# Swapping antibody residues against an Aggregatilinea response regulator

The target, a response regulator from Aggregatilinea: MPKILVVEDDGDLLYLYGTVLTRRGYGIEPVKRSADALLHLTNEPFDLIILDIGMPDISGLRILEFTHGDARLKQIPVIVVSANEQNASSARAWGVQHFFVKPVKMQDLVTLVDRLLQSSGGETGQT

The starting antibody Fv, with its heavy (H:) and light (L:) chains each numbered sequentially: VH: EVKLLESGPGLVAPSESLSITCTISGFDISKHSISWIRQPPGKGLEWLGVIHQGGSTNFNSLFKSRLSITRDNSKSQVFLEMDSLQTDDTAMYYCAKNISDGIIDYWGQGTSVTVSS VL: EIVMTQSPKFMSTSIGDRVNITCKATQNIDEWFTWYQQKPGQSPQALIFLADERETGVPARFTGSGSGTDFTLTINNVKSEDLADYFCLQVESSELTFGSGTKLEIK

In silico complex, binder last:
């Protein structure tokens, strides 16, 4: 079961992300603070990160810096969400390819999450 | 406590313009989208449009040419303006907080607008 | 535009009854669908989102079902406080559309 770290300080939106993605069959680790997200990333594996940049305790950009600087974590796809469209270039500088301006349309998020987590790395060619 | 309070003119003459202010407390409007919805007397709900956190807007295509939605984050206010009112624009007008694009969780109490000659 | 056809327009029922209210969409909207309740003199309140997820505090006697184009709100064991108008809303498109509403009256 793919596991998603969801970092969002708005409790109602975090609950909505969790409900929508759990219905799709994913495991969800919801966190409200960037510091808690960093702790989870050091202690357990994830297949995807959904990250709100505008966190109150630490900028979400610190999470991108942290994952980008670690060979294991750098491979985890990241979806960045932000109320500020101007943050797209900052996220892209850390290798983020997927950016949503808030509010996030849930069907677009689900479509992207499914694509990212259901894509095969099956270049083995072994039959 | 999340509160949205609409304030409008009450009575408007036909062909005149409508301006309604939504005053918000209990959340930071710079982080949320606000929708406008109306309800004609004894009838259903009509979605008018939304203003997003960054100031972009989206409107119901039937009303787009007559609508303007703006925001003032420093006053925690959102404004609806509608031009060229007719009697069938008589309705209760609501502002509402979006939890996400298209999902509305908190509604104001509404303000009544009557368009009458 | 996605049109939501809601039925019935009016329903009169007795306390303890089971009632069904339906909405039909003109195209597939998957589960991107919400039910609202509007009690007399009040603003609408969200009842069920994602077609079948009850909002916090909503009694279990309210259930939502369906996906795609056909959606049903079921009220089991109707109570006097269920006297309200009920509306559906599609949230699949950027231009949101409500159903026309159902007035539920209690005999």
């Amino acid at each position: 079961m793919p596991k998603i770290l969801v970092v969002e300080d708005d409790g109602d939106l975090l609950y909505l992300y969790g409900t929508v993605l759990t219905r799709r069959g994913y495991g969800i680790e919801p966190v409200k603070r960037s510091a808690d997200a960093l702790l989870h990333l050091t202690n357990e594996p994830f297949d995807l990160i959904i990250l709100d940049i505008g966190m109150p305790d630490i900028s979400g950009l610190r999470i991108l810096e942290f994952t980008h600087g670690d060979a294991r974590l750098k491979q985890i796809p990241v979806i960045v969400v932000s109320a500020n469209e101007q943050n797209a270039s900052s996220a892209r500088a850390w290798g983020v390819q997927h950016f949503f301006v808030k509010p996030v349309k849930m069907q677009d998020l689900v479509t992207l999450v499914d694509r990212l987590l259901q894509s095969s790395g099956g270049e083995t060619g072994q039959t | 406590e999340v509160k949205l309070l609409e304030s409008g003119p009450g009575l408007v003459a036909p062909s005149e313009s409508l301006s309604i202010t939504c005053t918000i407390s209990g959340f930071d409007i710079s982080k949320h989208s606000i929708s406008w919805i109306r309800q004609p007397p004894g009838k259903g709900l009509e979605w008018l449009g939304v203003i997003h956190q960054g100031g972009s807007t989206n409107f119901n295509s039937l009303f787009k040419s007559r609508l303007s939605i703006t925001r003032d984050n420093s006053k925690s206010q959102v404004f609806l303006e509608m031009d060229s009112l007719q009697t069938d624009d008589t309705a209760m007008y609501y502002c509402a907080k979006n939890i996400s694009d298209g999902i509305i969780d908190y509604w104001g109490q509404g303000t009544s607008v009557t368009v009458s000659s | 535009e996605i049109v939501m056809t809601q039925s019935p327009k009016f329903m009169s029922t007795s306390i303890g009854d089971r009632v069904n209210i339906t909405c039909k969409a003109t195209q597939n909207i998957d589960e991107w669908f919400t039910w609202y309740q509007q009690k007399p003199g009040q603003s609408p309140q969200a009842l069920i989102f994602l077609a079948d997820e009850r909002e916090t505090g909503v009694p279990a006697r309210f259930t939502g079902s369906g996906s795609g184009t056909d959606f049903t709100l079921t009220i089991n064991n109707v109570k006097s406080e269920d006297l309200a108008d009920y509306f559906c809303l599609q949230v699949e498109s950027s231009e949101l559309t409500f159903g026309s509403g159902t007035k539920l009256e209690i005999k």

All structures and binding effects described here were predicted by computation, and none was measured.

Round 1. Against the target, H:H52F with L:S93Y made for a far worse predicted binder. H:His52 in CDR-H2 had rested on the target's Pro103, and L:Ser93 in CDR-L3 had grazed its Lys105 (unprefixed residues are always the target's). The variant could not be placed reliably on the target, so neither new aromatic ring could be singled out. The starting Fv remained the working design.

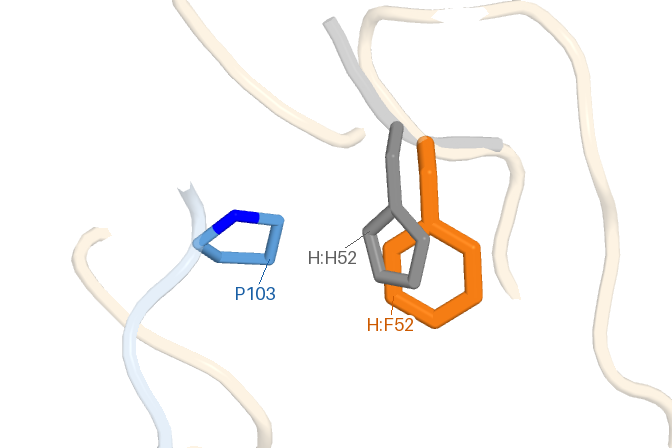
H:H52F beside target Pro103, with the old side chain in gray, the new one in orange and the target in blue. The close-ups each come from a single predicted structure, whose polar contacts are dashed; some don't hold up in repeat predictions, and the text doesn't count them.

Round 2. The call for H:H52M, H:D101I, L:F49T and L:S94D was that predicted binding was sharply down. H:His52 and H:Asp101 had both leaned on Pro103, the framework residue L:Phe49 had covered Leu16 and Thr19, and L:Ser94 had only brushed Lys105. No dependable complex emerged to show which change mattered, and all four were dropped.

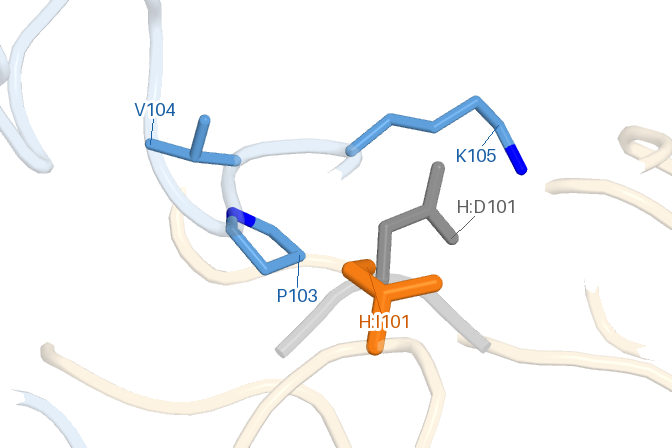
H:D101I, overlaid on the earlier design's pose, with target Pro103, Val104 and Lys105.

Round 3. For the H:Q53D and L:L50E variant, the computed affinity declined steeply. H:Gln53 had lain against Lys102 and Pro103, while L:Leu50 in CDR-L2 had touched Val20 and Arg23 and made a backbone hydrogen bond to the latter. Acids near these basic residues might seem attractive, but a carboxylate is a poor partner for valine. That explanation stayed a guess because the binding mode was uncertain, and neither swap was kept.

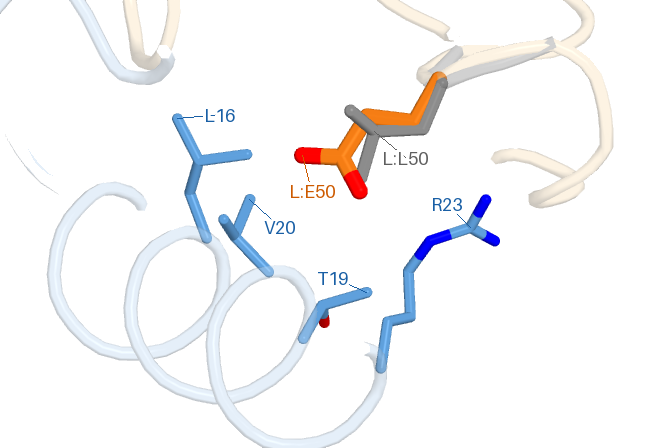
L:L50E, overlaid on the earlier design's pose, with target Leu16, Thr19, Val20 and Arg23.

Round 4. H:S100Y with L:E92Y made for a much weaker modelled binder. H:Ser100 in CDR-H3 had sat loosely among Leu16, Pro103, Val104 and Met106, and L:Glu92 had formed a backbone hydrogen bond to Gln107. Tyrosine may have been too bulky for the space around the serine, though there was no trustworthy structure to confirm it. The working design stood.

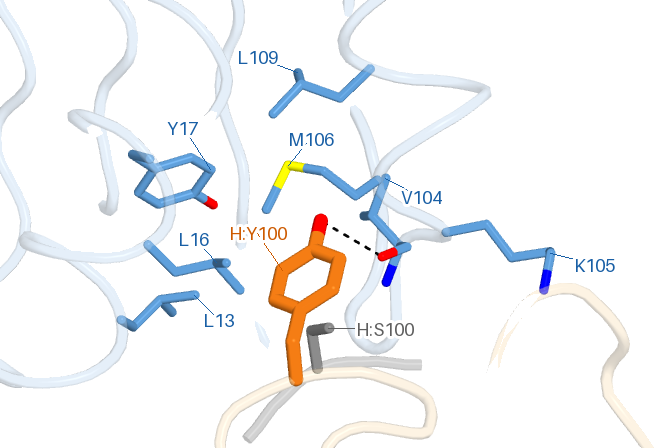
H:S100Y among target Leu13, Leu16, Tyr17, Val104 and Met106.

Round 5. For H:I99S, H:D101G, L:F49L and L:V91G, the prediction was that binding was far down. H:Ile99 had contacted Leu13 and Leu16, H:Asp101 had met Pro103, L:Phe49 had covered Leu16 and Thr19, and L:Val91 had made a backbone hydrogen bond to Gln107. Every replacement was smaller, which plausibly removed packing, and the glycines may have loosened their loops. The variant had no clear placement and was discarded.

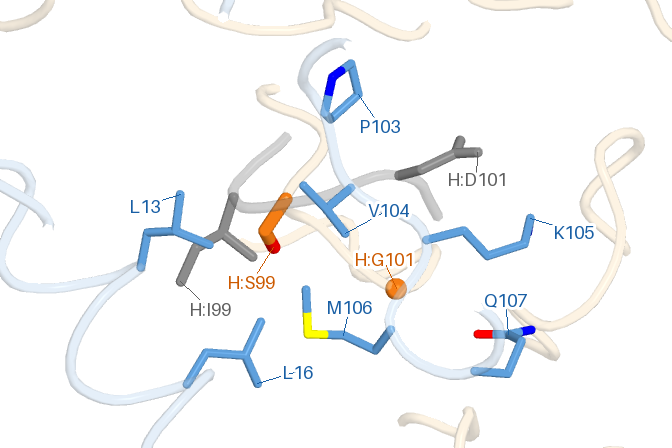
H:I99S and H:D101G, overlaid on the earlier design's pose, with target Leu13, Leu16 and Pro103 through Gln107.

Round 6. For the H:I99K and L:E92T variant, the predicted affinity declined. H:Lys99 still reached Leu16 but lay against Asp12 instead of Leu13, without forming a salt bridge. L:Thr92 lost the backbone hydrogen bond to Gln107 and only skimmed that residue and Lys105. Either poorer hydrophobic packing or the missing bond could have been responsible, and the working design was unchanged.

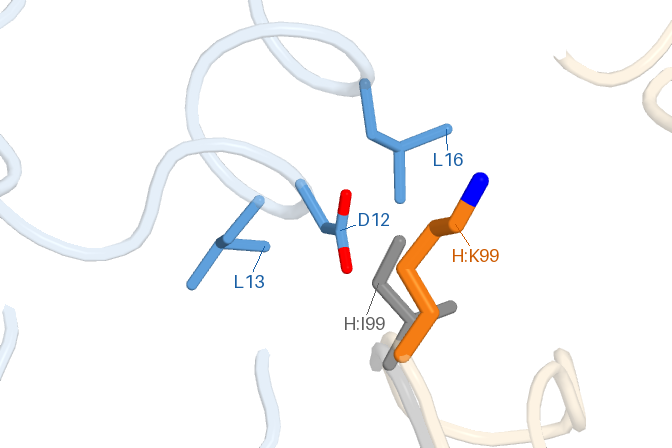
H:I99K with target Asp12, Leu13 and Leu16.

Round 7. Against the target, H:H52K with H:I99F made for a far poorer binder in the prediction. A charged chain replaced the ring on Pro103, and a rigid ring replaced the isoleucine on Leu13 and Leu16. Both could have disturbed the fit, but the complex was too uncertain to tell. Both swaps were set aside.

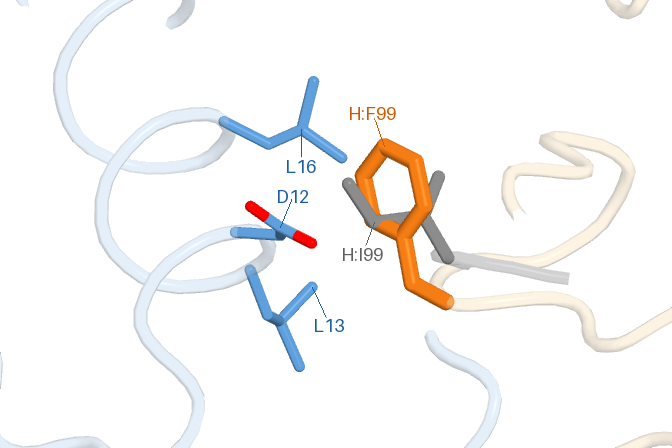
H:I99F with target Asp12, Leu13 and Leu16.

Round 8. The call for H:I99M, L:W32L, L:L50D and L:E53D was that computed binding was heavily down. L:Trp32 in CDR-L1 had spanned Met106, Gln107 and Val110, and L:Glu53 had touched Thr19 while forming a salt bridge with Arg23. The swaps shortened both, altered the H:Ile99 side chain on Leu13 and Leu16, and put a charge where L:Leu50 had met Val20. With no credible pose, the loss could not be apportioned, and nothing was carried forward.

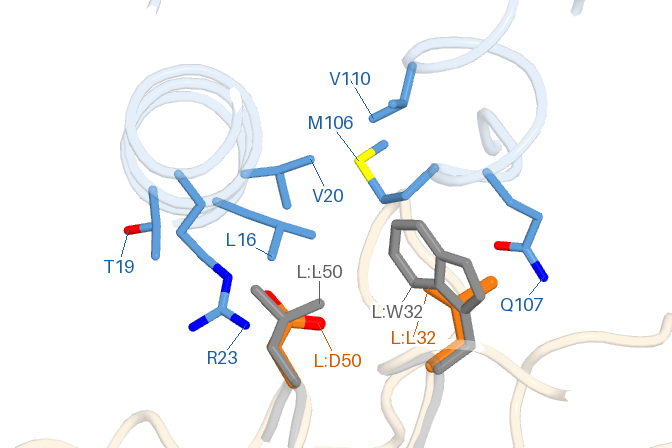
L:W32L and L:L50D, overlaid on the earlier design's pose, with target Val20, Arg23, Met106, Gln107 and Val110.

Round 9. For the variant with H:S100G, H:D101Y, L:F49H and L:S94L, the expected affinity fell a long way. The serines had made only glancing contact, whereas H:Asp101 had rested on Pro103 and L:Phe49 on Leu16 and Thr19. The new contacts could not be established, leaving the fall unexplained. The starting Fv was still the working design.

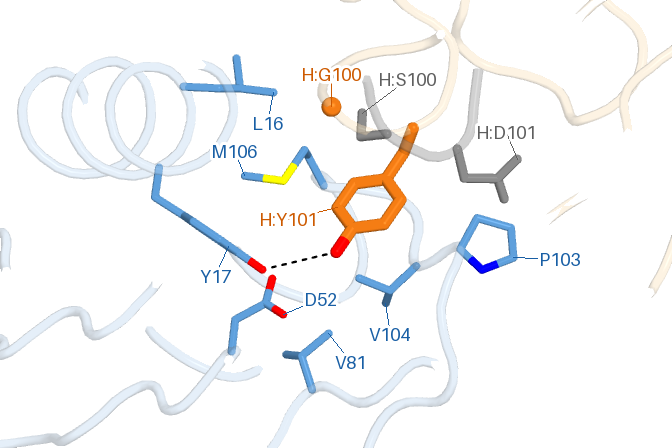
H:D101Y and H:S100G with target Leu16, Tyr17, Pro103, Val104 and Met106.

Round 10. H:S100N with L:S94D made for a better predicted binder. Where serine had sat loosely, H:Asn100 settled against Leu13 and Leu16 and hydrogen-bonded to the backbone of Val104. L:Asp94 turned a faint touch on Lys105 into a salt bridge. Modestly larger polar side chains seemed to reach partners that the serines had only approached. L:S94D had also been in the losing set of round 2, so it did not guarantee a gain. Both swaps entered the working design.

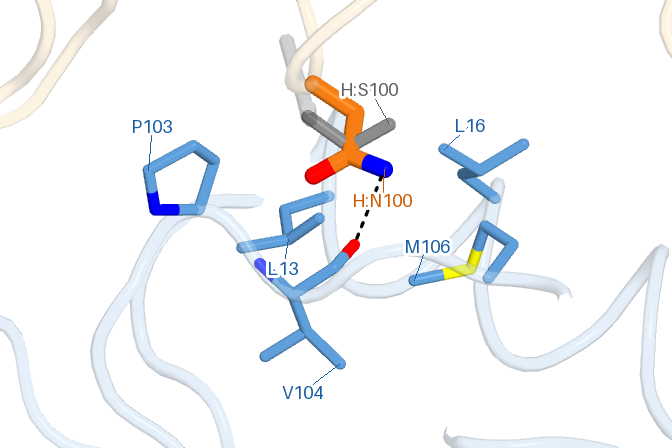
H:S100N with target Leu13, Leu16, Pro103, Val104 and Met106.

Round 11. For H:H32K with L:W32F, the call was that modelled binding was up. In CDR-H1, H:His32 had touched and hydrogen-bonded to Asp10, and H:Lys32 formed a salt bridge there instead. L:Phe32 kept the tryptophan's contacts, by then Val20, Met106 and Gln107, while neighbouring L:Glu31 gained salt bridges to Arg23 and Arg24. The charge pairing apparently outweighed lost packing by H:Ile99 and L:Phe49 on Leu16 and by L:Leu50 on Arg23. Both swaps were kept.

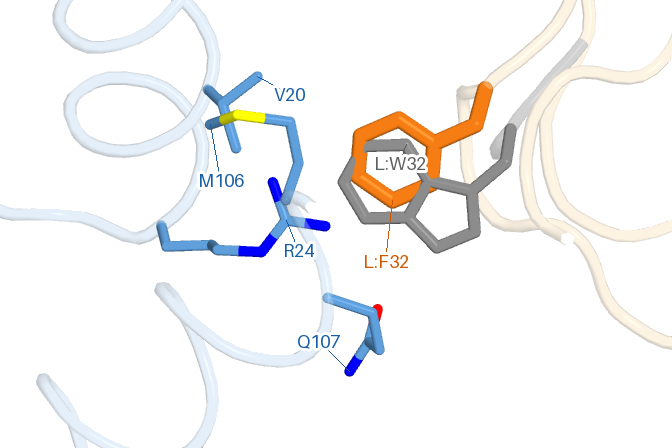
L:W32F with target Val20, Arg24, Met106 and Gln107.

Round 12. For the H:H52W and H:Q53E variant, the predicted affinity declined sharply. H:Trp52 stayed on Pro103, and H:Glu53 kept the glutamine's contacts with Ala83 and Lys102 while adding a salt bridge to that lysine. H:Lys31 also paired with Asp9, although L:Glu31 stopped packing against Arg23. These mostly favorable-looking contacts did not explain the result, and the working design stayed as round 11 had left it.

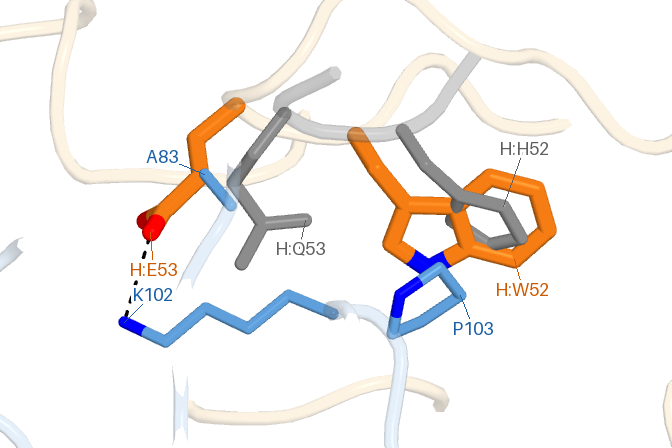
H:Q53E and H:H52W with target Ala83, Lys102 and Pro103.

Round 13. Against the target, H:H52W with the reversion L:F32W made for a far worse computed binder. Each tryptophan kept its predecessor's partners. Elsewhere, H:Lys31 paired with Asp9, H:Lys32 paired with Asp12, and L:Leu50 returned to Arg23, but L:Glu31 lost its hold on Arg23 and Arg24. That loss may have contributed, though the contacts did not clearly account for so large a drop. Neither swap was adopted.

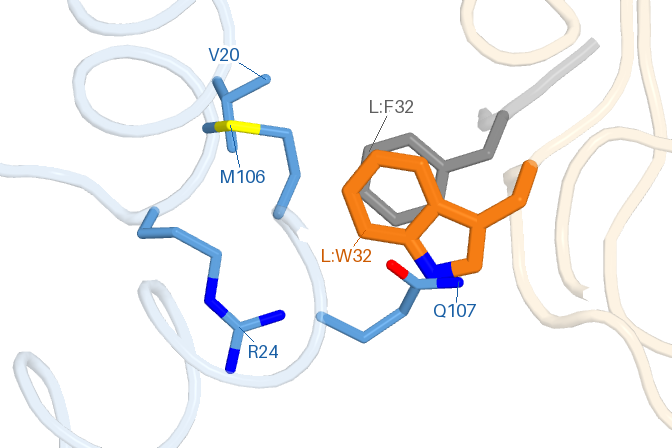
L:F32W with target Val20, Arg24, Met106 and Gln107.

Round 14. The call for H:H52W, H:G102I, H:I104L and L:F32W was that predicted binding was up. The tryptophans again kept their predecessors' partners. H:Gly102 had made no steady contact, but H:Ile102 lay across Leu16 and Met106, while H:Leu104, like the isoleucine before it, had no lasting contact. H:Ile99 regained Leu16, and the lysine bridges to Asp9 and Asp12 appeared again, although H:Asn100 left Leu13 and H:Asp101 left Pro103 and Lys105. Only H:G102I and H:I104L separated this variant from that of round 13, so that pair made the difference, most plausibly through the new hydrophobic contact. All four swaps joined the working design.

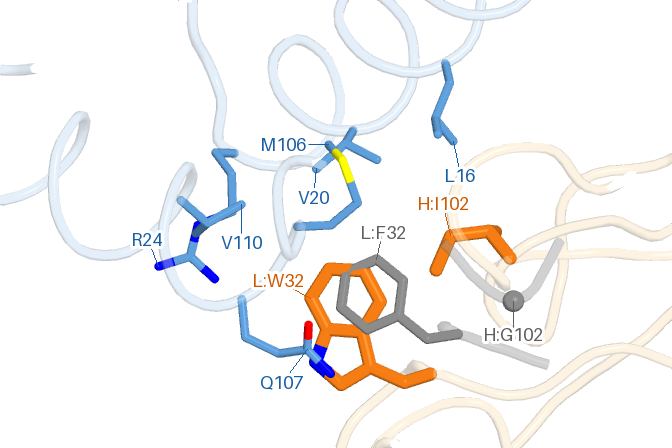
L:F32W and H:G102I with target Leu16, Val20, Arg24, Met106, Gln107 and Val110.

Round 15. For the H:K32H and H:W52F variant, the modelled affinity declined. H:His32 offered only a hydrogen bond to Asp10, where lysine had bridged to Asp10 and Asp12, and H:Phe52 remained on Pro103. H:Asn100 regained Leu13, but L:Glu92 lost its bond to Gln107. As in round 11, the acidic patch seemed to prefer a full positive charge, though neither round isolated that swap. The working design was retained.

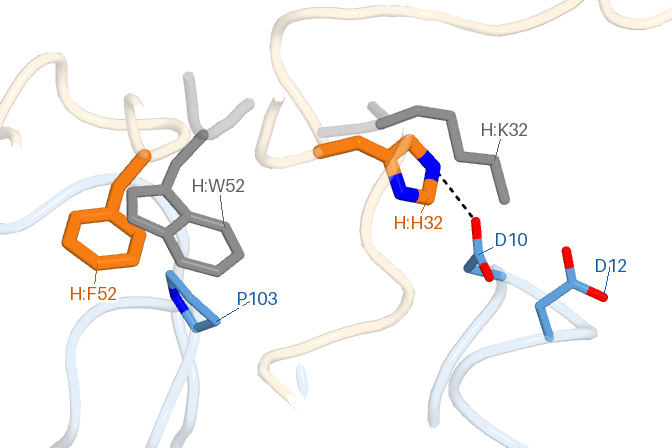
H:K32H and H:W52F with target Asp10, Asp12 and Pro103.

Round 16. H:D105R with L:D52Y made for a worse predicted binder. H:Arg105 replaced a like-charge approach to Asp12 with a salt bridge, but H:Lys32 lost its own bridge to that residue, suggesting competition. L:Tyr52 traded the aspartate's salt bridge with Arg23 for packing and a hydrogen bond. H:Asn100 shifted from Leu16 to Leu13, L:Phe49 left Thr19, and H:Asp101 gained contact with Lys105 and the Met106 backbone. The gains apparently fell short of the losses, and both swaps were dropped.

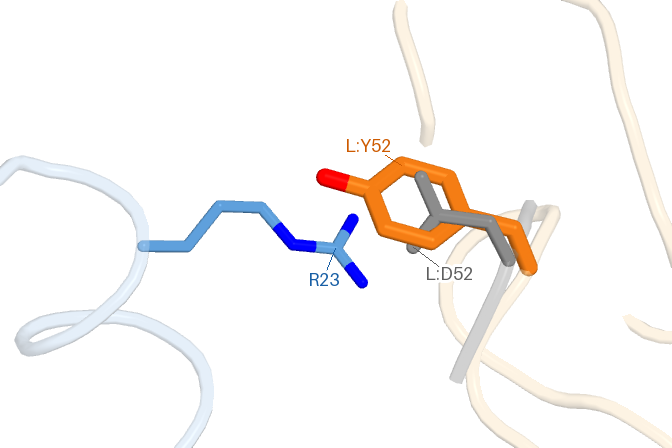
L:D52Y with target Arg23.

Round 17. For H:N100S with H:I102V, the call was that computed binding was down. H:Ser100 kept the hydrogen bond to the Val104 backbone but no longer pressed on Leu16, and H:Val102 met Leu16 and Met106 with a smaller side chain. L:Glu92 lost its bond to Gln107 and L:Asp94 its bridge to Lys105, while H:Asp101 picked up Lys105 and Met106 and L:Phe49 reached Leu16. The shorter pair probably filled the hydrophobic surface less well, and neither was kept.

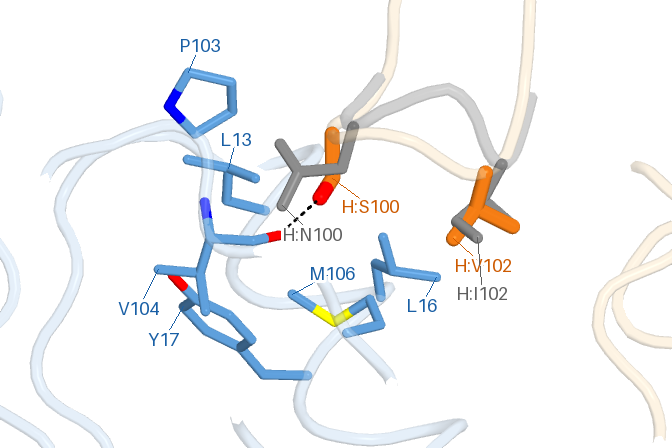
H:N100S and H:I102V with target Leu13, Leu16, Tyr17, Pro103, Val104 and Met106.

The best design overall was that of round 14, which had a confidently modelled interface and was predicted to bind far better than the start. It carried H:H32K, H:H52W, H:S100N, H:G102I, H:I104L and L:S94D, with L:Trp32 restored.

Its sequence: VH: EVKLLESGPGLVAPSESLSITCTISGFDISKKSISWIRQPPGKGLEWLGVIWQGGSTNFNSLFKSRLSITRDNSKSQVFLEMDSLQTDDTAMYYCAKNINDIILDYWGQGTSVTVSS VL: EIVMTQSPKFMSTSIGDRVNITCKATQNIDEWFTWYQQKPGQSPQALIFLADERETGVPARFTGSGSGTDFTLTINNVKSEDLADYFCLQVESDELTFGSGTKLEIK

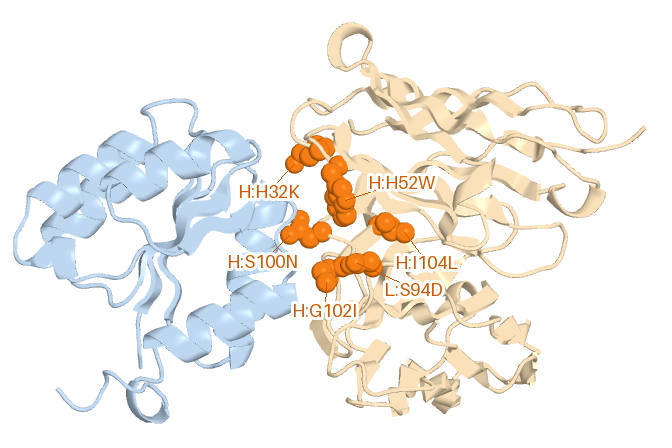
The whole final complex, with the target in pale blue, the binder in pale orange and the side chains that differ from the start as orange spheres.

Against this target, the predictions favored a hydrophobic centre with complementary charges around it. CDR-H3 supplied the centre, with aliphatic H:Ile99 on Leu16, H:Ile102 across Leu16 and Met106, and a mid-sized polar H:Asn100 that touched Leu16 while bonding to the Val104 backbone. Large nonpolar side chains flanked it: L:Trp32 on Val20, Met106 and Gln107, L:Phe49 on Tyr15 and Thr19, and L:Leu50 on Val20 and Arg23. Every working design had a ring on Pro103, although H:Trp52 was favored only alongside H:Ile102 and H:Leu104.

At the edges, the predictions favored basic H:Lys31, H:Lys32 and H:Lys97 facing the acidic patch of Asp9, Asp10 and Asp12. They favored acidic L:Asp52 and L:Glu53 at Arg23 and L:Asp94 at Lys105, with the backbone hydrogen bond between L:Glu92 and Gln107 preserved. They disfavored variants that shrank the central side chains, put a charge in place of H:Ile99 or L:Leu50, or brought aromatic rings into the contacting part of CDR-H3, though all of these changes came in combination with others. A new salt bridge was not always enough: predicted binding fell in variants that gained one at Lys102 or at the already partnered Asp12.